# Helix against helix: a binder notebook for a rhodanese-like domain

The target was a rhodanese-like domain-containing protein from Bacteroidota. The site poses a mixed chemical problem. A nonpolar strip of leucines and an alanine lies beside an exposed tyrosine and a polar asparagine loop. Arginines crowd one flank, and glutamates line another. A binder has to bury grease, satisfy polar groups and place charge of the right sign, all on one small face.

Target sequence: MDHCEIPRWQMIKSTLNNLSFDDFVKGCQSDSESVCLDVRTKEEYDGWHLPSAINLNYLSNTLADDLEKLSKNKTHYVYCRTSRRSLRICQLLKNMGFKKVFHLEDGVKDHIGG

Starting binder, a 91-residue minibinder: QLSKKEKEEIEKLVDEYIEEFLDFYKSSLKTRSRLFGIKITEEDIEDDMEALFEVFYRKIQEEADIDKEKKKYFKKLFKELFIEFAKKMQQ

The predicted pose of the binder on its target:
């Protein structure tokens, strides 16, 4: 079977479980077995973050090691400011064999004020 | 507006910290390039710059009293140096 060449970033986004802000927050709060990943900088995280989120900085020199510490069997809800960083993290987690990964469409930019 | 003396003070602070900070960014780019196997875009660089300015600025605030006008000038200088550095790395 032959495949057409498709724009990569658009195809990647289409393969993700993209959630609205409200659905994302509900998922994080109602799933005690889940991990809410804030992939923004420590400084962004310290200023504001979703209540249950842990920080895993996309820009960190230790990103690879940090990702290896995550449990592949847990559900991961991943967000950043505008979705660019989190999109890349979500795709990587899926390629690493993570069972369930949810992406926050459009990030938190419009929800942290500003 | 900022006086000549105030601008010179800001320039000195930026010069003092910018090299170490750009070395960090270079290491970050190498790590992400290995993990994702992709070439960064100008849009990626600009998004990185916006996020990293607050990291840089927070470090400078620990060293000096800074108001809103000084912050704008810091950001202008940081952006210029950061973008110039990132373009050189894309060669």
């Amino acid at each position: 079977m032959d495949h057409c060449e498709i724009p990569r970033w658009q195809m990647i986004k289409s393969t993700l479980n993209n959630l609205s802000f409200d659905d994302f927050v509900k998922g994080c709060q109602s799933d005690s077995e889940s991990v809410c990943l804030d992939v923004r900088t420590k400084e962004e995280y310290d200023g504001w973050h979703l209540p249950s989120a842990i920080n895993l900085n996309y820009l960190s020199n230790t990103l690879a090691d940090d990702l290896e510490k995550l449990s592949k069997n847990k559900t991961h809800y991943v967000y950043c400011r505008t979705s660019r960083r989190s999109l890349r993290i979500c795709q990587l987690l899926k390629n690493m064999g993570f069972k369930k990964v949810f992406h926050l469409e459009d990030g938190v930019k419009d929800h942290i004020g500003g | 507006q900022l006086s000549k003396k105030e601008k010179e003070e800001i320039e000195k602070l930026v010069d003092e910290y910018i090299e170490e900070f750009l070395d960090f960014y270079k290491s970050s780019l190498k790590t992400r390039s290995r993990l994702f196997g992709i070439k960064i875009t100008e849009e990626d660089i600009e998004d990185d710059m916006e996020a990293l300015f607050e990291v840089f600025y927070r470090k400078i605030q620990e060293e000096a009293d800074i108001d809103k006008e000084k912050k704008k000038y810091f950001k202008k200088l940081f952006k210029e140096l950061f973008i110039e550095f990132a373009k050189k790395m894309q060669q």

The binder met this site with two helices. On helix 1, F24, S27, S28 and T31 faced the target loop at L59 and N61, R32 lay against target Y58, and L35 and F36 covered target L63, A64 and L92. On helix 2, D44 and D47 faced target arginines, L52 touched target L59, and V55 and R58 sat near target E43.

Everything below, structures as well as gains, losses and ties, was computed and not measured. Each step changed the incumbent, the best design so far, and was compared with it.

## Step 1: D44→L and R58→E

Both swaps were on helix 2. Relative to the incumbent, the pair seemed to disfavor complex formation with the target, a plain predicted loss. D44 had formed a salt bridge with target R88; L44 only grazed R88 and Y58. R58 had packed on target E43 and paired with target D46; E58 still packed on E43 but lost the salt bridge. T31 also lost its hydrogen bond to the backbone of target N61. A likely reason is charge: leucine offers arginine no partner, and glutamate is repelled by acids. The incumbent stayed.

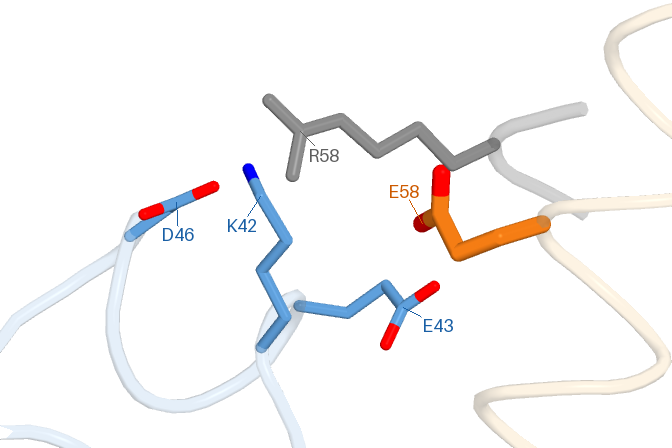
Close-up of R58→E with target residues K42, E43 and D46; the old side chain is gray, the new one orange and the target's residues blue. Here and below, any dashes link polar atoms that lie close in one sampled model; the text goes by what most predictions agree on, which may be fewer bonds.

## Step 2: D48→S and R58→G

This step returned to helix 2 with two swaps. Here is what they did to the binder: they lowered its predicted affinity by a large margin. D48 had made only slight contact with target L59, while R58 had packed on target E43 and formed a salt bridge with target D46. The model found no trustworthy placement for the variant, so its new contacts cannot be read. Glycine has no side chain to replace arginine's charge or bulk, which may have mattered, though the step cannot separate it from D48→S. The incumbent stayed.

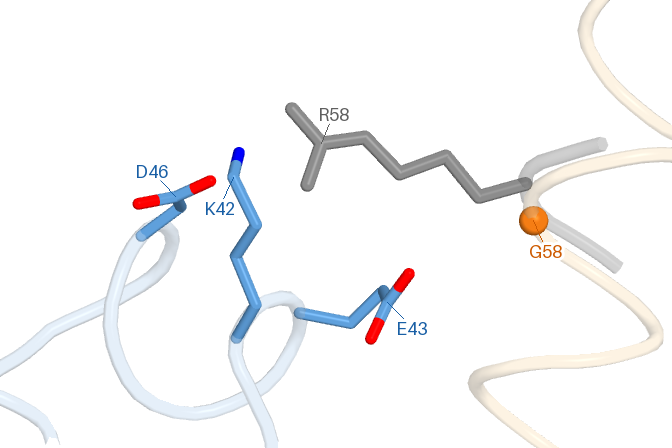
Close-up of R58→G with target residues K42, E43 and D46.

## Step 3: R32→A, A51→L and V55→I

One swap fell on helix 1 and two on helix 2. Carrying all three, the modelled complex appeared far less stable than the incumbent. R32 had packed on target Y58, V55 on target T41 and E43, and the small A51 had lightly touched target T41, E44, L59 and R85. No reliable pose came back, leaving nothing to compare contact by contact. Alanine offers target Y58 much less surface than arginine does, and that is one plausible contributor among three changes. The incumbent stayed.

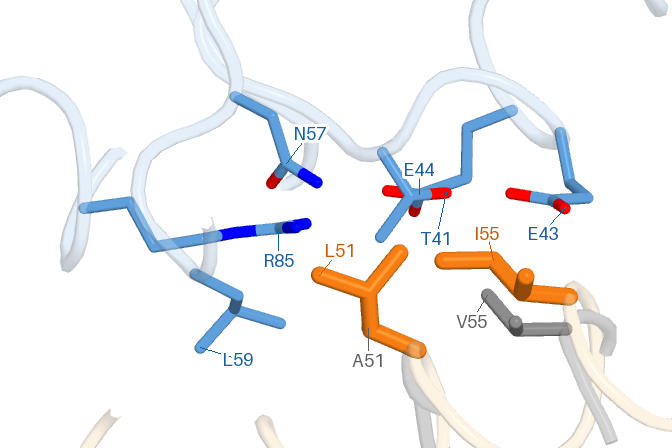
Close-up of A51→L and V55→I, the variant laid onto the earlier design's pose, with target residues T41, E43, E44, N57, L59 and R85.

## Step 4: S27→E and T31→K

Both swaps lay on helix 1, facing the target's asparagine loop. Judged against the incumbent, they conferred no real change in predicted binding. S27 had hydrogen-bonded to target N61, and E27 kept only a faint touch there. T31 had bonded to the backbone of N61; K31 kept that bond and also packed on N61. The longer lysine's extra contact may have offset what position 27 gave up. With nothing gained overall, the incumbent stayed.

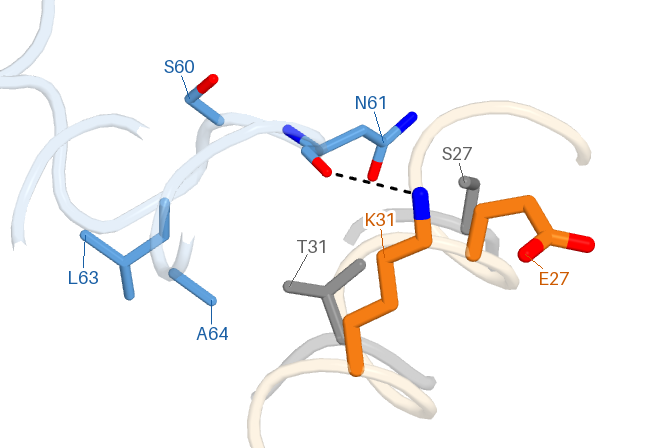
Close-up of T31→K and S27→E with target residues S60, N61, L63 and A64.

## Step 5: I38→T and I40→A

These swaps were in the loop between helices 1 and 2. For the binder in complex with the target, the pair was a predicted affinity-enhancing change, of plain size. I38 had packed on target R88, but T38 held no lasting contact with the target. Position 40 had none before or after. F36 also stopped packing on target L63. The interface therefore lost contacts while the prediction improved, and the contacts do not explain why. Both swaps were carried forward into a new incumbent.

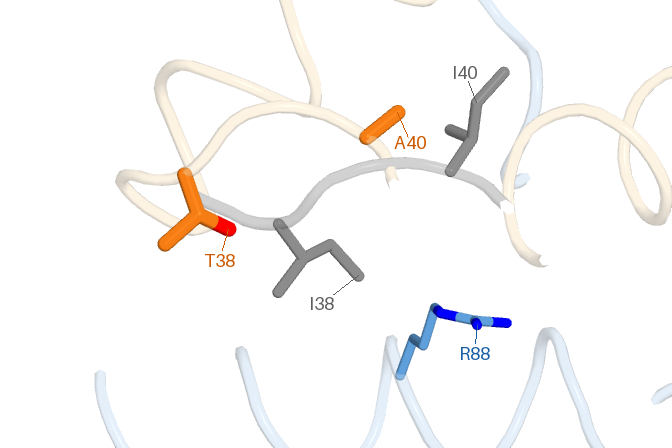
Close-up of I38→T and I40→A with target residue R88.

## Step 6: T31→L, F36→W and A51→Q

Two swaps were on helix 1 and one on helix 2. Relative to the incumbent, the trio seemed to disfavor complex formation, a plain predicted loss. Much was gained: W36 added target L63 and I89 to its packing and bonded to the backbone of R88, Q51 bonded to and packed on target R85, F24 reached target L59, and R32 bonded to target Y58. Against that, L31 packed on target N61 and L63 but lost the hydrogen bond to N61's backbone, and D47 lost its salt bridge with target R84. Those polar losses may have outweighed the added surface, since leucine's side chain cannot hydrogen-bond. The incumbent stayed.

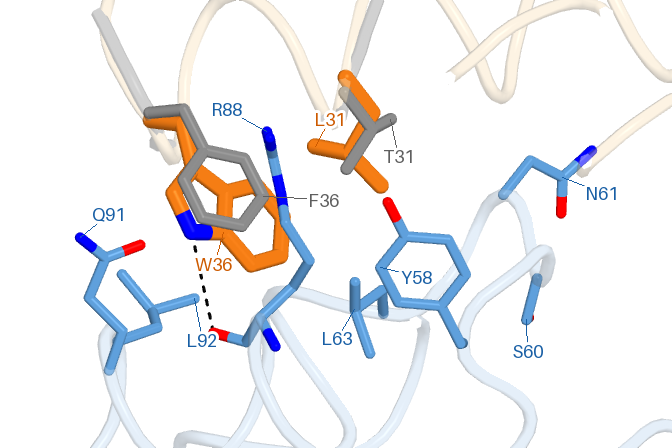
Close-up of F36→W and T31→L with target residues Y58, S60, N61, L63, R88, Q91 and L92.

## Step 7: E54→Y, I60→A and F85→H

Positions 54 and 60 are on helix 2, and 85 is on helix 3. Here is what the three swaps did to the binder: they raised its predicted affinity, plainly. E54 had made no lasting contact, whereas Y54 packed on target E43. Positions 60 and 85 stayed away from the target throughout, and D47 stopped packing on target R84. Replacing an acid near target glutamates with a large neutral ring is a reasonable explanation, but the other two swaps could have contributed through the binder itself. All three were carried forward.

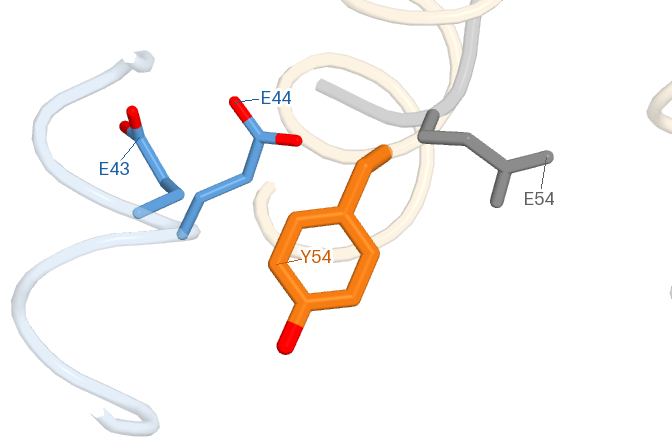
Close-up of E54→Y with target residues E43 and E44.

## Step 8: E43→D, D44→N and L52→S

All three swaps were on helix 2. Carrying them, the modelled complex appeared far less stable than the incumbent. Binder E43 had packed on and bonded to target W9 and paired with target R84; D43 barely reached R84. D44 had formed salt bridges with target R8 and R88, while N44 only packed on R88. L52 had packed on target L59, and S52 scarcely met it. D48 lost its L59 contact too. S27's new bond to target N61 and D47's packing on R84 did not make up for this. Weaker charge pairing with the arginines is the likeliest common thread. The incumbent stayed.

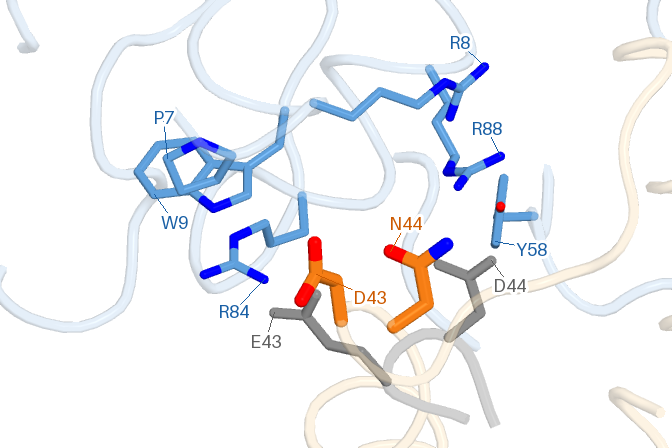
Close-up of D44→N and E43→D with target residues P7, R8, W9, Y58, R84 and R88.

## Step 9: K5→E, F21→I and T41→S

Two swaps were on helix 1 and one in the loop leading to helix 2. Judged against the incumbent, they conferred plainly diminished predicted binding. Positions 5 and 21 had no lasting target contact before or after, and position 41 moved only from grazing target R8 to grazing R84. Elsewhere, F24 shifted from target N61 to L59, T31 began packing on N61, and D47 packed on R84, while S27 lost its packing on N61 and D44 its salt bridge with R8. This mixed exchange does not clearly explain the loss. The incumbent stayed.

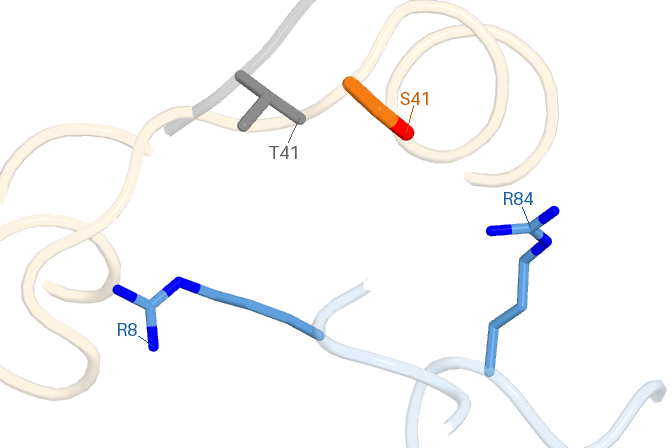
Close-up of T41→S with target residues R8 and R84.

## Step 10: L2→I, R58→V, K70→M and K79→R

Position 2 is in the loop before helix 1, 58 is on helix 2, and 70 and 79 are on helix 3. For the binder in complex with the target, this set was a predicted affinity-enhancing change, again plain in size. Only position 58 was near the target: R58 had barely touched target E43, and V58 packed on it. F24 moved its packing from target N61 to L59, S27 traded packing on N61 for a hydrogen bond, and T31 added packing there. Nonpolar F24 against nonpolar L59 is a sensible match, though which swap brought the gain is unresolved. All four were carried forward.

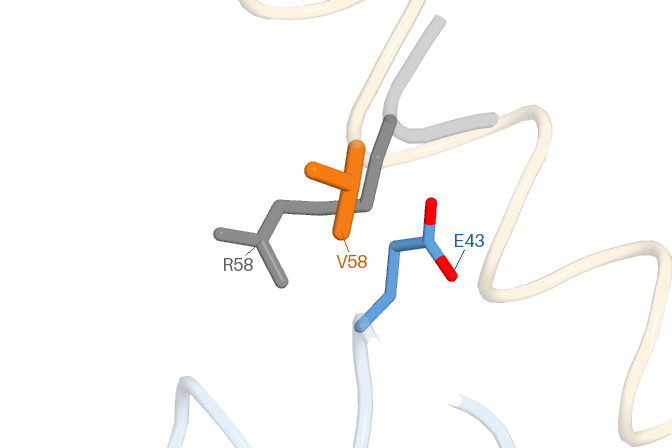
Close-up of R58→V with target residue E43.

## Step 11: S28→Q, T31→F, L35→D and D44→M

Three swaps were on helix 1 and one on helix 2. Relative to the incumbent, the set seemed to strongly disfavor complex formation. In the incumbent, S28 bonded to the backbone of target L59, T31 bonded to the backbone of N61 and packed on it, L35 packed on target L63, A64 and L92, and D44 paired with target R84. The variant had no dependable pose. An aspartate facing that nonpolar strip would be costly to bury, a probable but unisolated cause. The incumbent stayed.

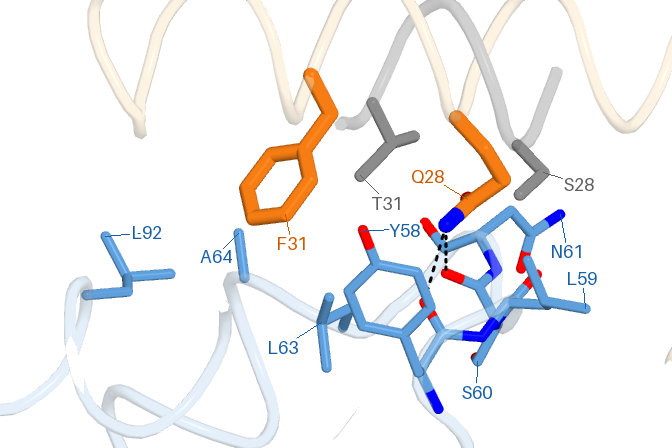
Close-up of S28→Q and T31→F with target residues Y58, L59, S60, N61, L63, A64 and L92.

## Step 12: S27→T, F36→P and E43→K

Two swaps were on helix 1 and one on helix 2. Here is what they did to the binder: they lowered its predicted affinity by a large margin. S27 had bonded to target N61, F36 had packed on target Y58, R88 and L92, and binder E43 had packed on and paired with target R84. No believable arrangement replaced these. Lysine would set positive charge against target R84, which probably hurt, but the step does not isolate it. The incumbent stayed.

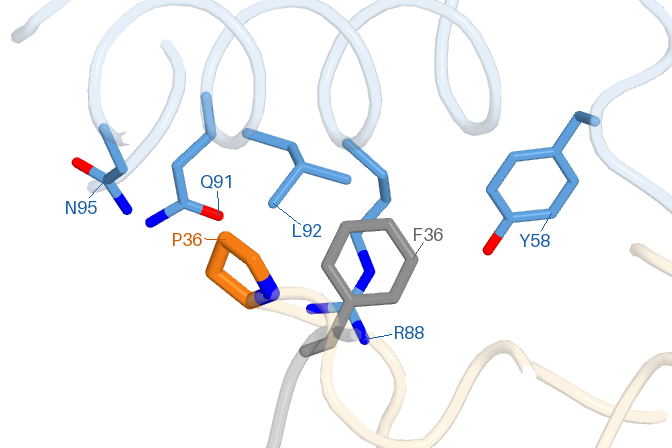
Close-up of F36→P, the variant laid onto the earlier design's pose, with target residues Y58, R88, Q91, L92 and N95.

## Step 13: F24→H and S27→V

Both swaps were on helix 1. Carrying them, the modelled complex appeared less stable than the incumbent, by a plain margin. F24 had packed on target L59; H24 merely brushed N61. V27 packed on N61 but lost the hydrogen bond S27 had made. S28's backbone gained a bond to N61, yet T31 lost both its bond and its packing there, and D44 lost its salt bridge with target R84. Valine's inability to hydrogen-bond through its side chain may be part of the cause. The incumbent stayed.

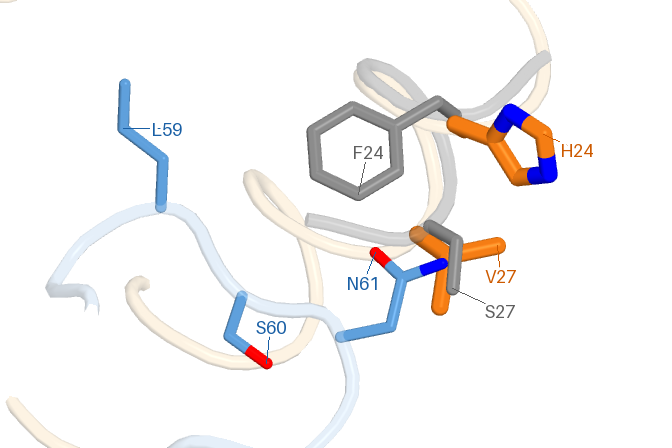
Close-up of F24→H and S27→V with target residues L59, S60 and N61.

## Step 14: L35→M, A51→L and L52→Y

One swap was on helix 1 and two on helix 2. Judged against the incumbent, they conferred greatly diminished predicted binding. Locally, little looked wrong: M35 still packed on target L63, A64 and L92, L51 gained packing on target L59 and R85, Y52 kept L59, and K59 formed a salt bridge with target E43. The losses came elsewhere, in S27's bond to target N61, T31's packing there and D44's salt bridge with R84. Bulkier side chains at 51 and 52 may have disturbed the fit. The incumbent stayed.

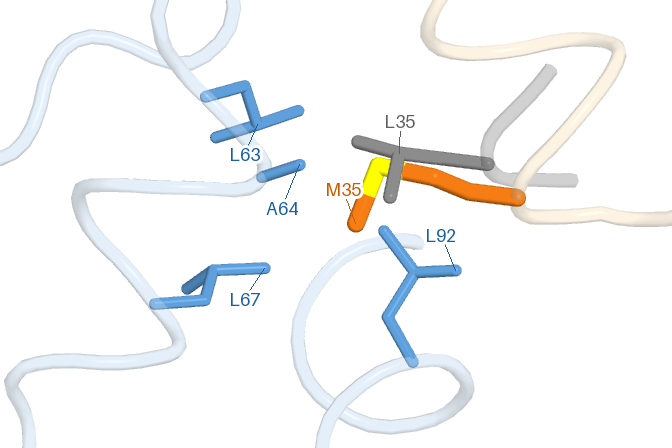
Close-up of L35→M with target residues L63, A64, L67 and L92.

## Step 15: L35→Q, A51→E and L52→F

The same three positions were changed again. For the binder in complex with the target, this variant was a strongly affinity-reducing change, as predicted. L35 had packed on target L63, A64 and L92, L52 on target L59, and A51 had made only light contacts. The model offered no pose firm enough to show what followed. Glutamine is a poor match for a nonpolar strip, but polarity cannot be the whole story at 35, given the loss that accompanied methionine. The incumbent stayed.

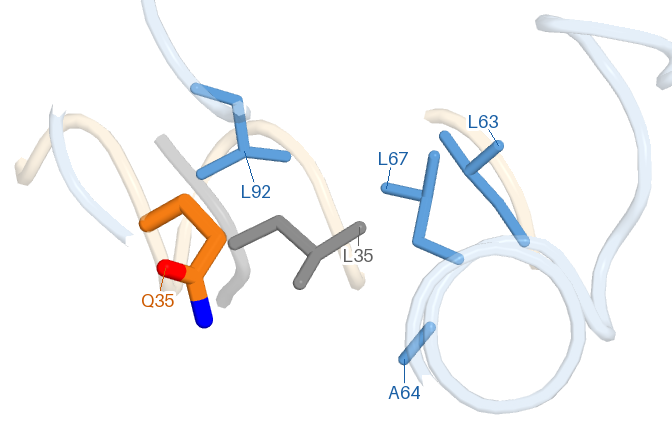
Close-up of L35→Q, the variant laid onto the earlier design's pose, with target residues L63, A64, L67 and L92.

## Step 16: F24→H and T31→K

Both swaps were on helix 1. Relative to the incumbent, the pair seemed to strongly disfavor complex formation. K31 kept T31's bond to the backbone of target N61 and its packing there. H24 lost F24's packing on target L59 and only skimmed N61. S28's backbone gained a bond to N61, and D47 exchanged its salt bridge with target R84 for one with R85 plus a bond to T82. Suspicion falls on the more polar histidine, because T31→K had been tolerated beside S27→E, though in an earlier background. The incumbent stayed.

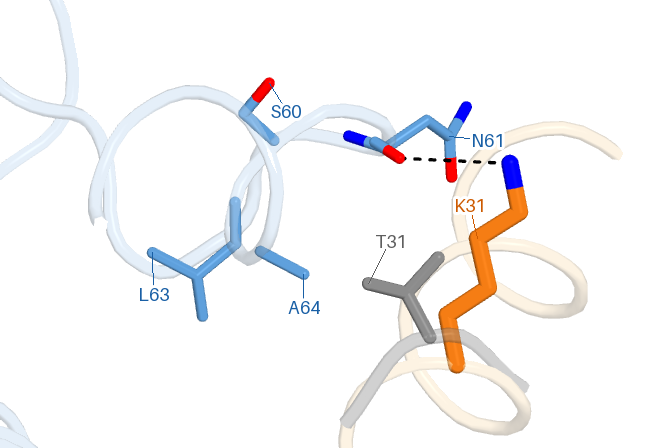
Close-up of T31→K with target residues S60, N61, L63 and A64.

## Step 17: L35→I, F36→W, E43→L and D44→S

Two swaps were on helix 1 and two on helix 2. Here is what they did to the binder: they lowered its predicted affinity by a large margin. I35 kept all of L35's contacts, W36 added target L63 and I89, and A40's backbone bonded to target R88. On helix 2, however, L43 packed on target R8 without E43's salt bridge to R84, and S44 lost touch with the target altogether. Removing two acids from an arginine-rich flank is the probable cause. The incumbent stayed.

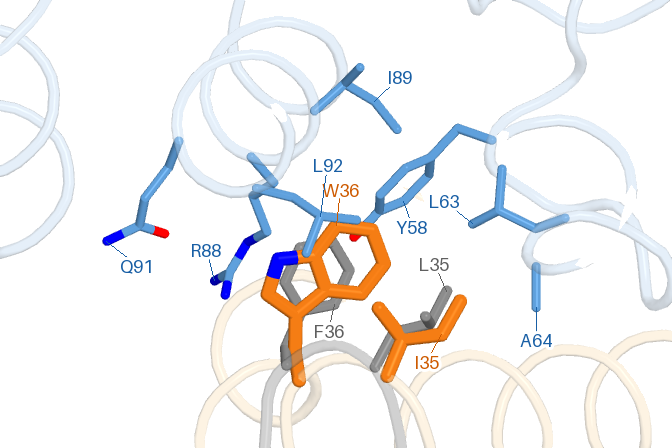
Close-up of F36→W and L35→I with target residues Y58, L63, A64, R88, I89, Q91 and L92.

## Step 18: F24→N and L52→F

One swap was on each of the two contacting helices. Carrying both, the modelled complex appeared plainly less stable than the incumbent. F24 had packed on target L59, but N24 hardly met N61. F52 kept L52's packing on L59. S27 gained packing on N61, while T31 lost its own there and D44 lost its salt bridge with target R84. Small, polar asparagine is a weak substitute for an aromatic ring against leucine, which may account for some of the loss. The incumbent stayed.

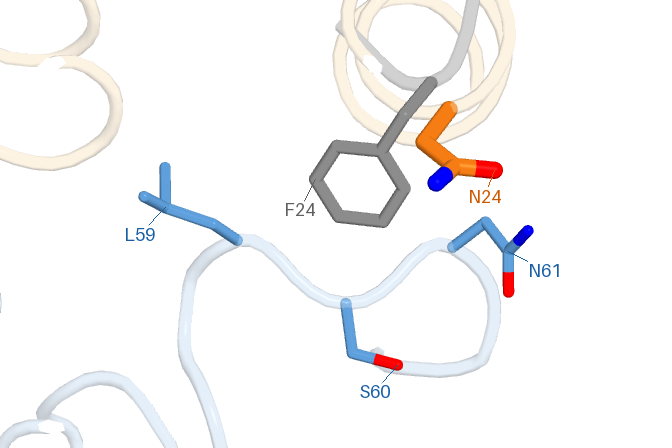
Close-up of F24→N with target residues L59, S60 and N61.

## Step 19: R32→F, A51→M and V58→H

One swap was on helix 1 and two on helix 2. Judged against the incumbent, they conferred greatly diminished predicted binding. R32 had packed on and bonded to target Y58, V58 had packed on target E43, and A51 had made light contacts. The variant's pose was too uncertain to interpret. Phenylalanine cannot supply arginine's hydrogen bond, a possible factor that would also apply to the earlier alanine. The incumbent stayed.

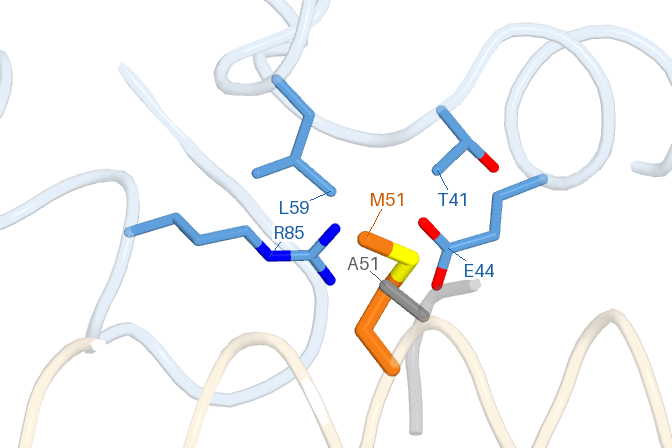
Close-up of A51→M with target residues T41, E44, L59 and R85.

## The final design

The best design was the one built in step 10, carrying the swaps from steps 5, 7 and 10. It was predicted to be far better than the start, with a confident modelled interface.

Final binder: QISKKEKEEIEKLVDEYIEEFLDFYKSSLKTRSRLFGTKATEEDIEDDMEALFYVFYVKAQEEADIDKEMKKYFKKLFRELFIEHAKKMQQ

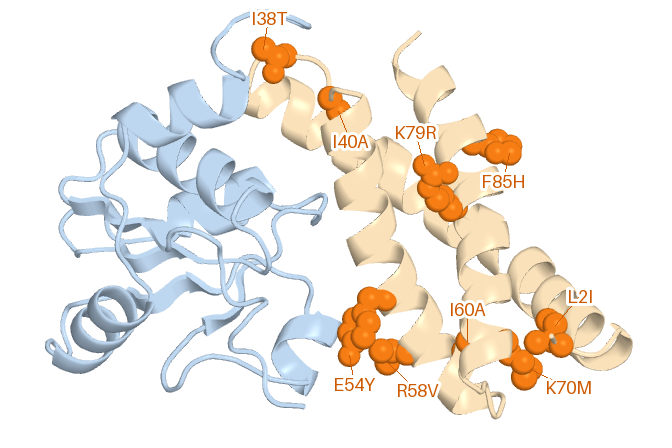
The whole final complex, target pale blue and binder pale orange, with the side chains that differ from the start as orange spheres.

## What this target wants from a binder

The predictions favor a nonpolar core on helix 1. L35 covers target L63, A64 and L92, and all four replacements, even methionine and isoleucine, came with large losses. F36 is best left as phenylalanine: tryptophan gained contacts twice without a better result. F24 belongs against target L59, where histidine and asparagine both lost the packing.

Around target N61, small hydroxyl side chains at S27, S28 and T31 are favored. Lysine at 31 was tolerated once, so that position is less strict. R32 suits target Y58; alanine and phenylalanine both accompanied large losses.

On helix 2, acids at E43, D44 and D47 suit the target's arginines. Every swap tried at 43 or 44 came with a loss, including the shorter aspartate at 43. L52 should stay leucine, and A51 small. Near target E43 and E44, tyrosine at 54 and valine at 58 belonged to improved sets, while glutamate at 58 did not.

What to avoid is neutral or positive side chains facing the arginines, polar ones facing the leucines, and extra bulk at 51. Because every step combined swaps, these lessons rest on recurring patterns, not isolated effects, and whether any of these designs truly binds remains unknown.